Substitutions in a helical minibinder against a DUF5615 domain

The site on the DUF5615 domain-containing protein from Acidimicrobiales bacterium posed a problem of mixed chemistry. Hydrophobic side chains, spread over a helix, a strand and nearby loops, lay beside charged residues and exposed backbone. A binder had to cover the nonpolar surface without leaving polar groups buried and unpartnered. All structures and effects described here came from computation, and none was measured in the laboratory.

Target sequence: MRWLLDEMLPRAAVDALNDRGHEAVSAVGIDMRGASDDTVYATAVEQSRIVVTEDEDDFERVLMQAFAAGGPVVPIVVVRKARFGRGGSMPYRLAEALDRWSVENPEPFVGAHYLRGAE

Starting binder sequence: MSRRLSKSEKLRLIAEAADKFERAFRRFMRIARESDSSEEIRRAYRRFIRAYRRYQSIVERVAAQ

The starting minibinder, 65 residues long, presented two helices to the target. On the first, Phe21, Glu22, Phe25 and Arg26 met the target helix carrying Glu60, Leu63, Met64, Phe67 and Ala68, while Phe28, Met29, Ala32 and Arg33 extended toward the target's Phe109, Ala112 and Tyr114. On the second, Tyr45 lay against the target's Phe109 and Val110, Phe48 and Tyr52 against Phe67, and Tyr55 against Ala68. Each variant was made from the running best and compared with it. Every substitution refers to the binder.

Ile41Arg and Tyr52Glu, both in the second helix, together improved predicted binding. Ile41 had only grazed the target's Phe109, and the arginine sat near the target's Arg116, a pairing of like charges with no obvious benefit. Tyr52 had packed against the target's Phe67 and hydrogen-bonded to its backbone, whereas glutamate kept only the packing. Meanwhile, binder Ile49 gained contact with Phe67, and binder Gln56 formed hydrogen bonds to the backbone of Phe67 and Ala68. Removing the ring may have let these neighbors settle closer, although neither substitution was tested alone. Both were carried forward.

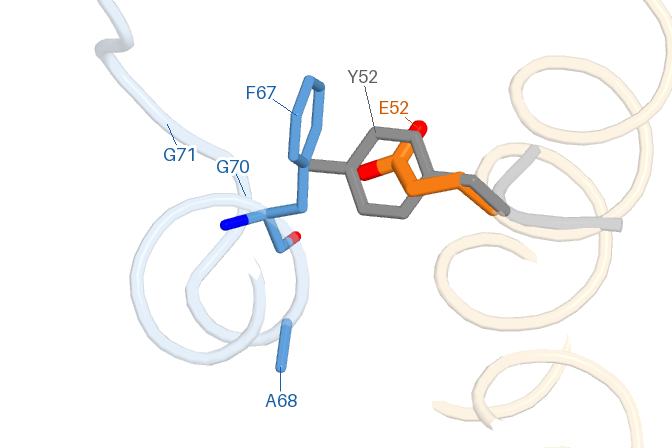
Tyr52Glu near target Phe67, Ala68 and Gly70, with the old side chain in gray, the new one in orange and target residues in blue. The close-ups each come from a single predicted structure, whose polar contacts are dashed; the description keeps to bonds found in a majority of the models.

With Phe28Val in the first helix and Gln56Val in the second, computed binding went down. Phe28 had covered the target's Phe109 and Gly111, but the short valine made no lasting contact. Val56 could not reproduce the side-chain hydrogen bonds of glutamine and merely brushed the target's Phe67, Ala68 and Gly70. A new salt bridge from binder Asp36 to target Arg116 apparently did not compensate, and the pair was discarded.

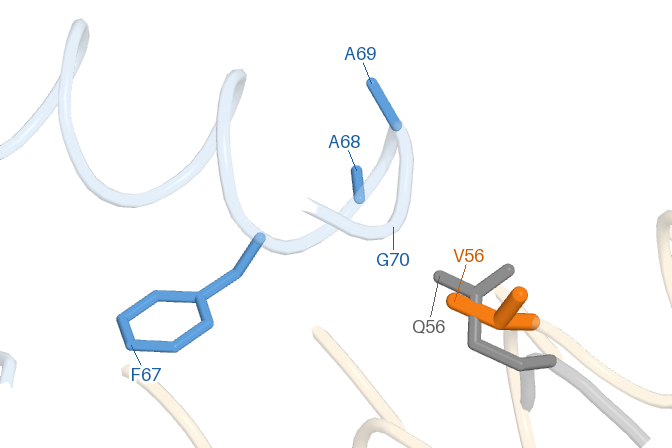
Gln56Val beside target Phe67, Ala68, Ala69 and Gly70.

The predicted effect of Met29Ile with Tyr45Phe was positive. In the first helix, isoleucine retained methionine's contact with target Glu60 but lost that with Ala112. In the second, Phe45 kept the packing against the target's Phe109 and Val110 and added Phe67 and Gly111. A plain ring plausibly suited this largely nonpolar pocket between helix and loop, but the credit could not be divided between the substitutions. Binder Arg33 also switched its salt bridge from target Glu56 to Glu60. This variant became the running best.

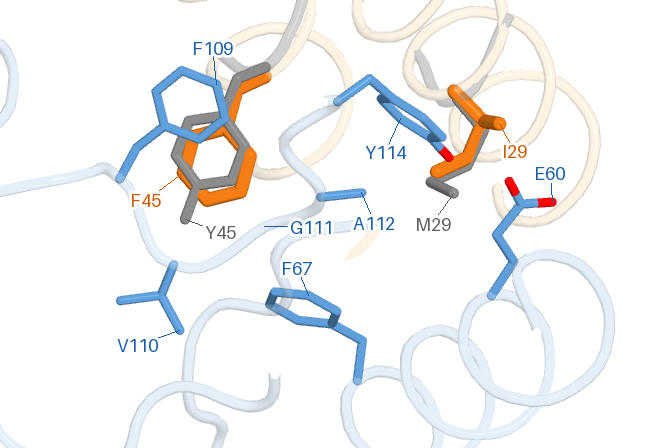
Tyr45Phe and Met29Ile among target Glu60, Phe67, Phe109, Val110 and Ala112.

Ile29Tyr combined with Gln56Trp reduced predicted binding sharply. Ile29 had rested on target Glu60, and Gln56 had bonded to the backbone of target Phe67 and Ala68. The variant could not be placed reliably on the target, so its contacts were unknown. Either large ring might have crowded the interface, and neither was kept.

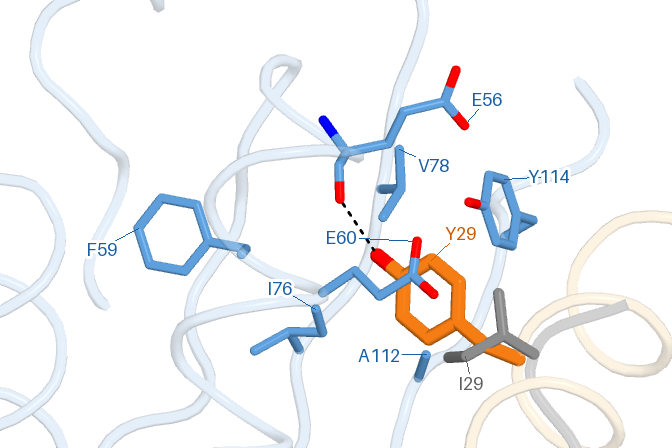
Ile29Tyr near target Glu56, Phe59, Glu60 and Tyr114.

Glu52Asn, on its own, had a negative predicted effect. Asparagine preserved the packing against target Phe67 and added a hydrogen bond to its backbone, while binder Arg33 regained its salt bridge to target Glu56. These apparently favorable contacts did not explain the decline. Glutamate was retained.

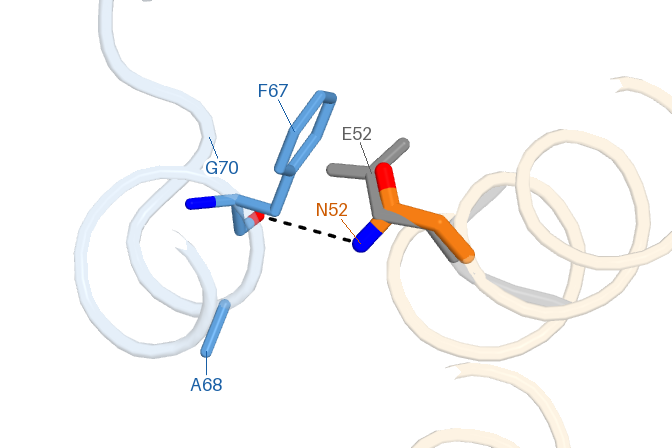
Glu52Asn beside target Phe67, Ala68 and Gly70.

Computed binding went down steeply with Phe25Tyr and Ile49Val. Phe25, in the first helix, had lain across the target's Glu60, Leu63 and Met64, and Ile49, in the second, had touched Phe67. No dependable arrangement of the complex emerged. Burying a hydroxyl against the target helix could have been costly, as could shortening the side chain beside Phe67. The running best stayed as it was.

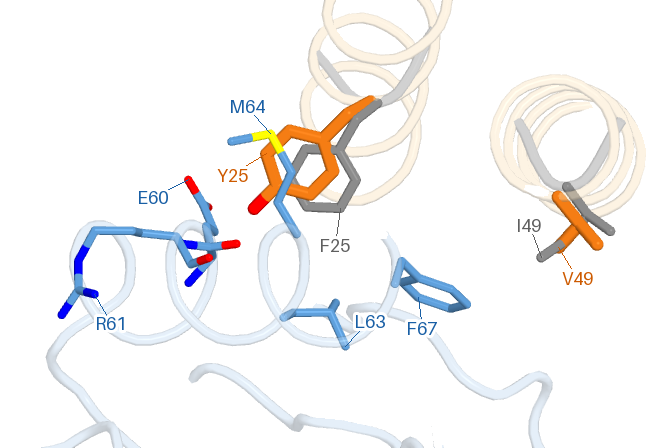
Phe25Tyr and Ile49Val, laid onto the earlier design's pose, near target Glu60, Leu63, Met64 and Phe67.

The single substitution Glu52Phe had a strongly negative predicted effect. Glutamate had packed against target Phe67, but with phenylalanine the binder's position became uncertain. Bulk alone was an incomplete explanation, since tyrosine had occupied this position in the starting design. Tyrosine, glutamate and asparagine all carry a polar group, which may matter so close to the target's exposed backbone. The substitution was dropped.

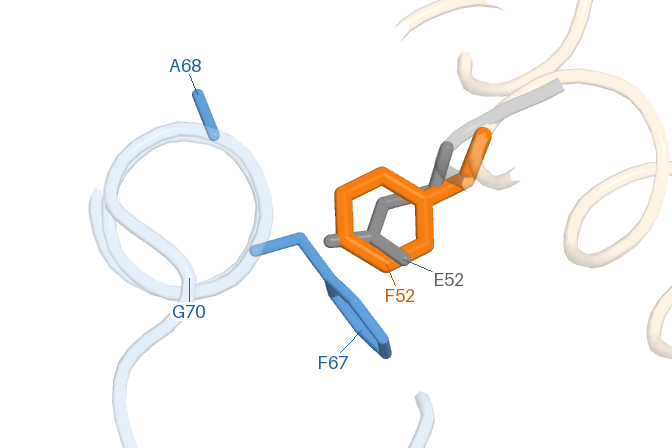
Glu52Phe next to target Phe67, Ala68 and Gly70.

Phe28Tyr improved predicted binding. Phenylalanine had packed against the target's Phe109, Gly111 and Ala112. Tyrosine kept the contact with Phe109 and exchanged the remaining packing for a hydrogen bond to the backbone of Ala112. Because this was the only substitution, the gain could be assigned to the added hydroxyl, which probably found a ready partner at the edge of the target strand. Tyr28 entered the running best.

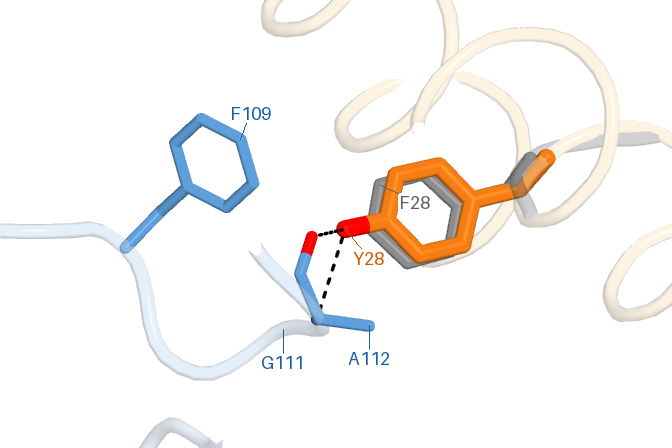
Phe28Tyr against target Phe109, Gly111 and Ala112.

Arg4His together with Glu52Asn left predicted binding essentially unchanged. Position 4, in the N-terminal loop, had no persistent contact with either side chain. Asn52 packed against target Phe67 as glutamate had, this time without the backbone hydrogen bond. The earlier penalty for asparagine did not recur, for reasons the contacts left unclear. Neither substitution was adopted.

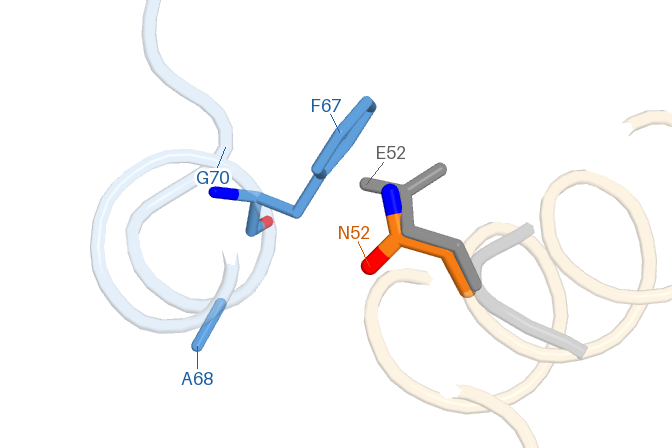
Glu52Asn with target Phe67, Ala68 and Gly70.

Computed binding held about level with Asp19Thr and Gln56Val. Position 19, in the first helix, did not engage the target before or after. Val56 again gave up the hydrogen bonds to the backbone of target Phe67 and Ala68 and made only glancing contact. Those bonds therefore seemed dispensable here, which suggested that removal of the ring at position 28 had driven the earlier loss with Phe28Val and Gln56Val. The running best was retained.

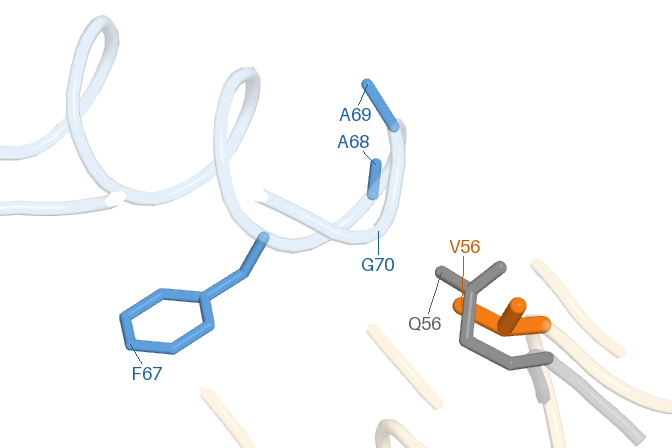
Gln56Val near target Phe67, Ala68 and Gly70.

The predicted effect of Tyr28His with Glu52Asn was neutral. Histidine maintained both the contact with target Phe109 and the hydrogen bond to the Ala112 backbone, and it also packed against Gly111 and Ala112. Asn52 remained against target Phe67. A smaller ring capable of hydrogen bonding thus appeared able to do the work of tyrosine, though the variant was not carried forward.

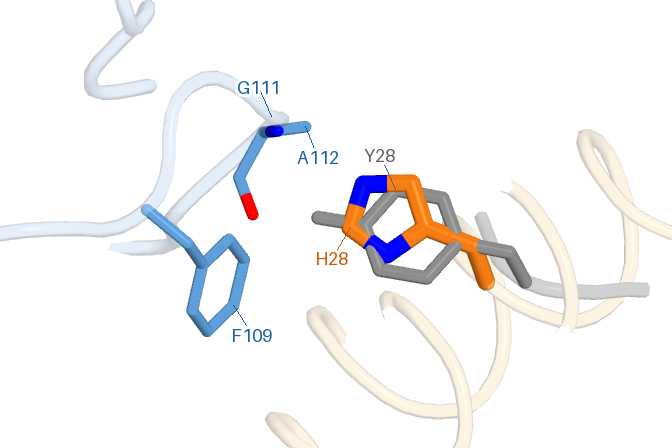
Tyr28His beside target Phe109, Gly111 and Ala112.

Ser2Phe made no appreciable difference to computed binding. Neither residue, at the binder's N-terminal end, held a contact with the target, so the added hydrophobic surface presumably had nothing to cover. Serine stayed.

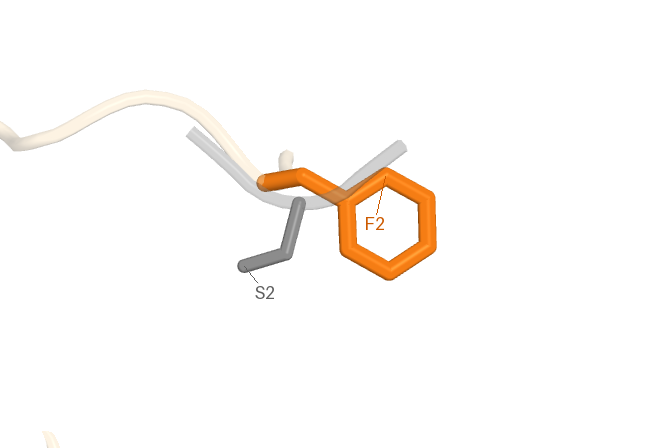
Ser2Phe, with the old binder laid onto the new pose and no target residue close enough to be drawn.

Predicted binding was about the same after Glu60Arg in the binder's second helix. Neither side chain made a stable contact with the target, and the charge reversal was probably too remote to matter. It was not retained.

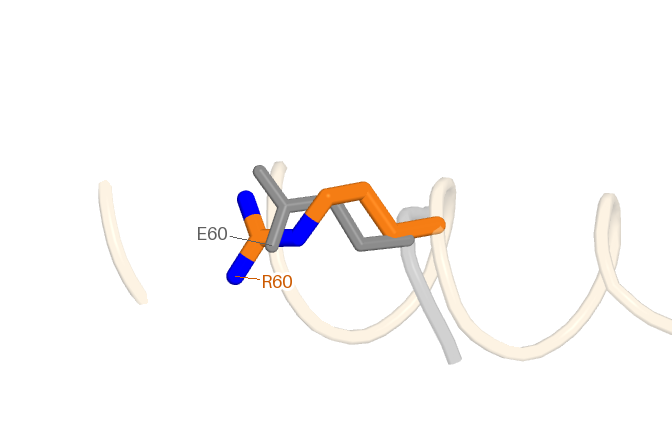
Binder Glu60Arg, with no target residue near enough to be shown.

Tyr28Pro greatly reduced predicted binding. Tyrosine had joined packing on target Phe109 to a hydrogen bond with the Ala112 backbone, and the proline variant had no credible placement on the target. Proline offers neither an aromatic ring nor a hydrogen-bond donor, and its constrained backbone may also have distorted the first helix. Tyrosine was kept.

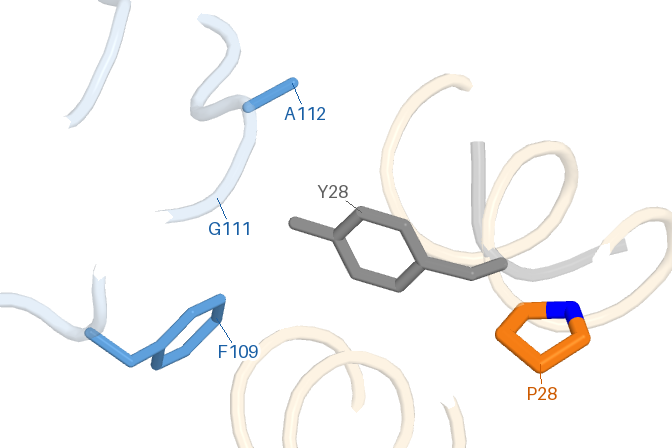
Tyr28Pro, laid onto the earlier design's pose, near target Phe109, Gly111 and Ala112.

For Arg41Glu with Phe48Val, both in the second helix, the predicted effect was negative and large. Glu41 removed the like-charge pairing with target Arg116 and packed against Phe109, but Val48 lost the contact that phenylalanine had made with target Phe67. Binder Phe25 shifted from target Glu60 to Phe67, and binder Arg33 gained a salt bridge to target Asp57. A gap left by the missing ring was the likelier cause, although the glutamate could not be excluded. Both substitutions were set aside.

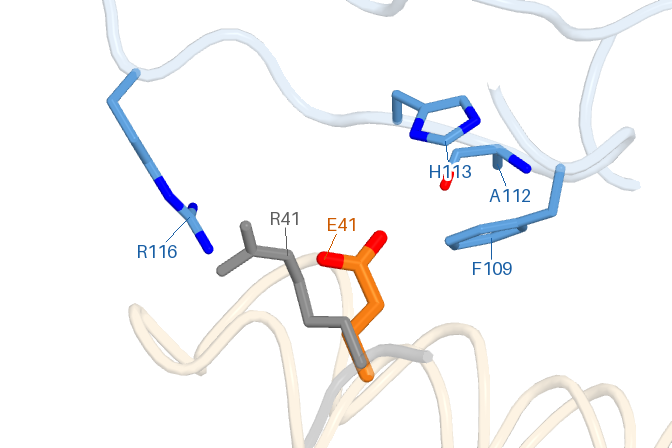
Arg41Glu near target Phe109, His113 and Arg116.

Arg33Tyr and Phe45Met sent computed binding far down. Arg33, in the first helix, had formed a salt bridge with target Glu56, packed against Tyr114 and made a backbone hydrogen bond to Arg116. Phe45 had bridged the target's Phe67 and the loop from Phe109 to Gly111. The modelled complex was too uncertain to yield new contacts. Losing the charge, replacing a rigid ring with a flexible chain, or both could have been responsible, and the pair was rejected.

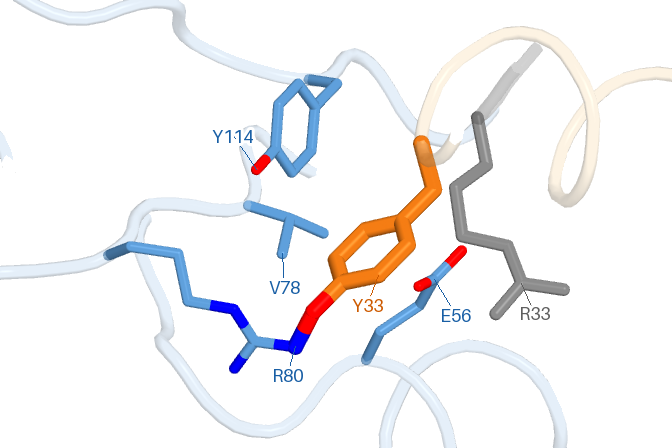
Arg33Tyr among target Glu56, Val78, Arg80 and Tyr114.

With Glu52Asn and Arg61Glu, predicted binding was effectively unchanged. Asn52 once more matched the packing of glutamate against target Phe67, and position 61, late in the second helix, stayed out of the interface with either charge. Asparagine again seemed tolerable without offering an advantage, and the running best stood.

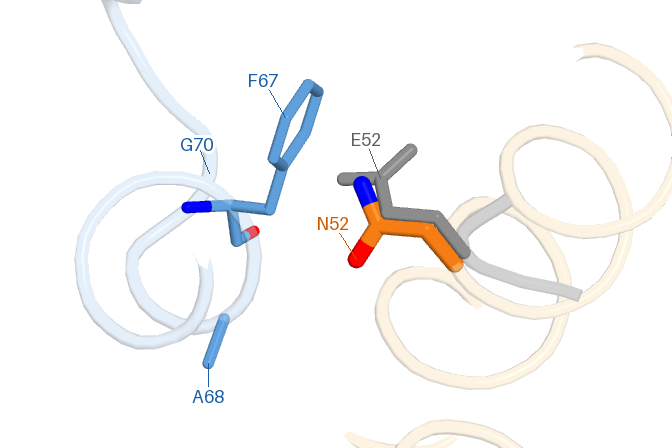
Glu52Asn alongside target Phe67, Ala68 and Gly70.

Phe21Met paired with Tyr28His had a roughly neutral predicted effect. In the first helix, Met21 kept the contacts with target Met64 and Ala68 but lost Phe67. Binder Phe48 gained contact with Met64 as binder Glu22 lost it, and His28 again preserved the packing on target Phe109 and the bond to the Ala112 backbone. Local repacking apparently accommodated a flexible hydrophobic residue at position 21. Neither substitution was taken up.

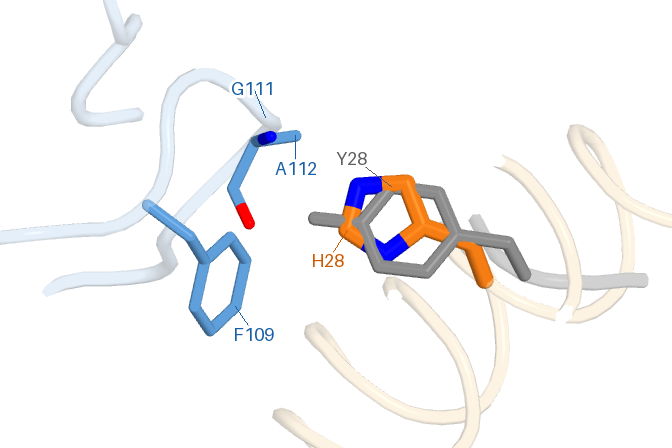
Tyr28His against target Phe109, Gly111 and Ala112.

Arg42Met left computed binding much where it had been. Both side chains, early in the second helix, packed against target Phe109, suggesting that this contact relied on a long aliphatic chain more than on charge. Arginine remained in place.

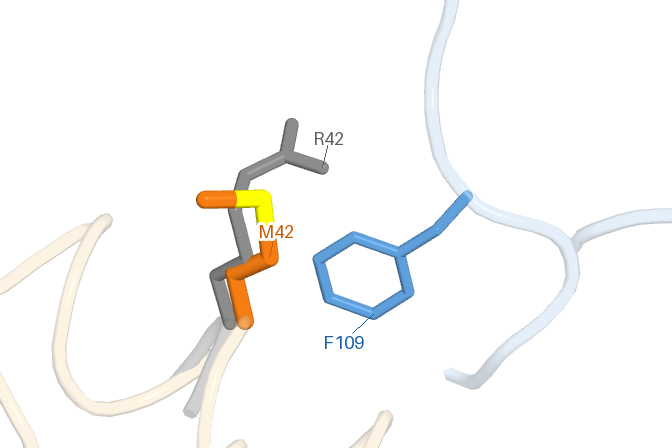
Arg42Met beside target Phe109.

The best design overall was the one reached with Phe28Tyr, which also carried Met29Ile, Ile41Arg, Tyr45Phe and Tyr52Glu. Its predicted binding was greatly improved over the start, and its interface was modelled with confidence.

Final binder sequence: MSRRLSKSEKLRLIAEAADKFERAFRRYIRIARESDSSEERRRAFRRFIRAERRYQSIVERVAAQ

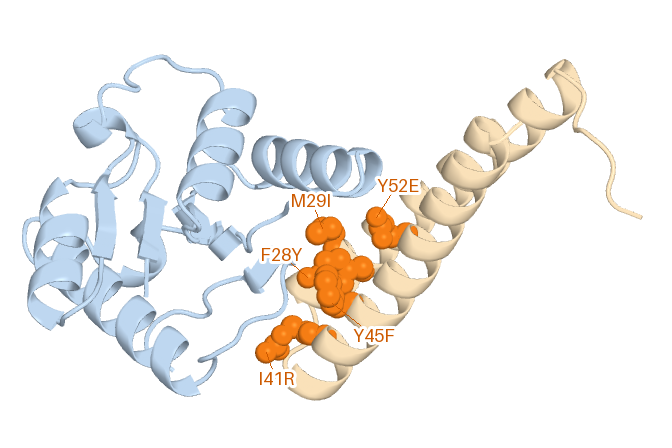
The whole final complex, with the target in pale blue, the binder in pale orange and the side chains that differ from the start as orange spheres.

Taken together, the predictions favored a binder that covered the target's Met64, Phe67 and Phe109 with well-fitted hydrophobic side chains and supplied polar partners around them. Binder Phe25, Phe45, Phe48 and Ile49 formed the nonpolar center, supported by phenylalanine or methionine at position 21 and a non-aromatic hydrophobic residue at 29. The clearest preference was at position 28, for a ring that could both lie on target Phe109 and hydrogen-bond to the Ala112 backbone, either tyrosine or histidine. Position 52 favored a side chain with a polar group, with glutamate in the best design, and Arg33 supplied a positive charge beside target Glu56.

The predictions argued most directly against proline at 28 and phenylalanine at 52. On the weaker evidence of paired substitutions, they also disfavored smaller or more flexible residues at 28, 45, 48 and 49 that lacked the original packing, a hydroxyl at 25, and large rings at 29, 33 or 56. Substitutions at positions 2, 4, 19, 60 and 61, away from the interface, offered no predicted gain.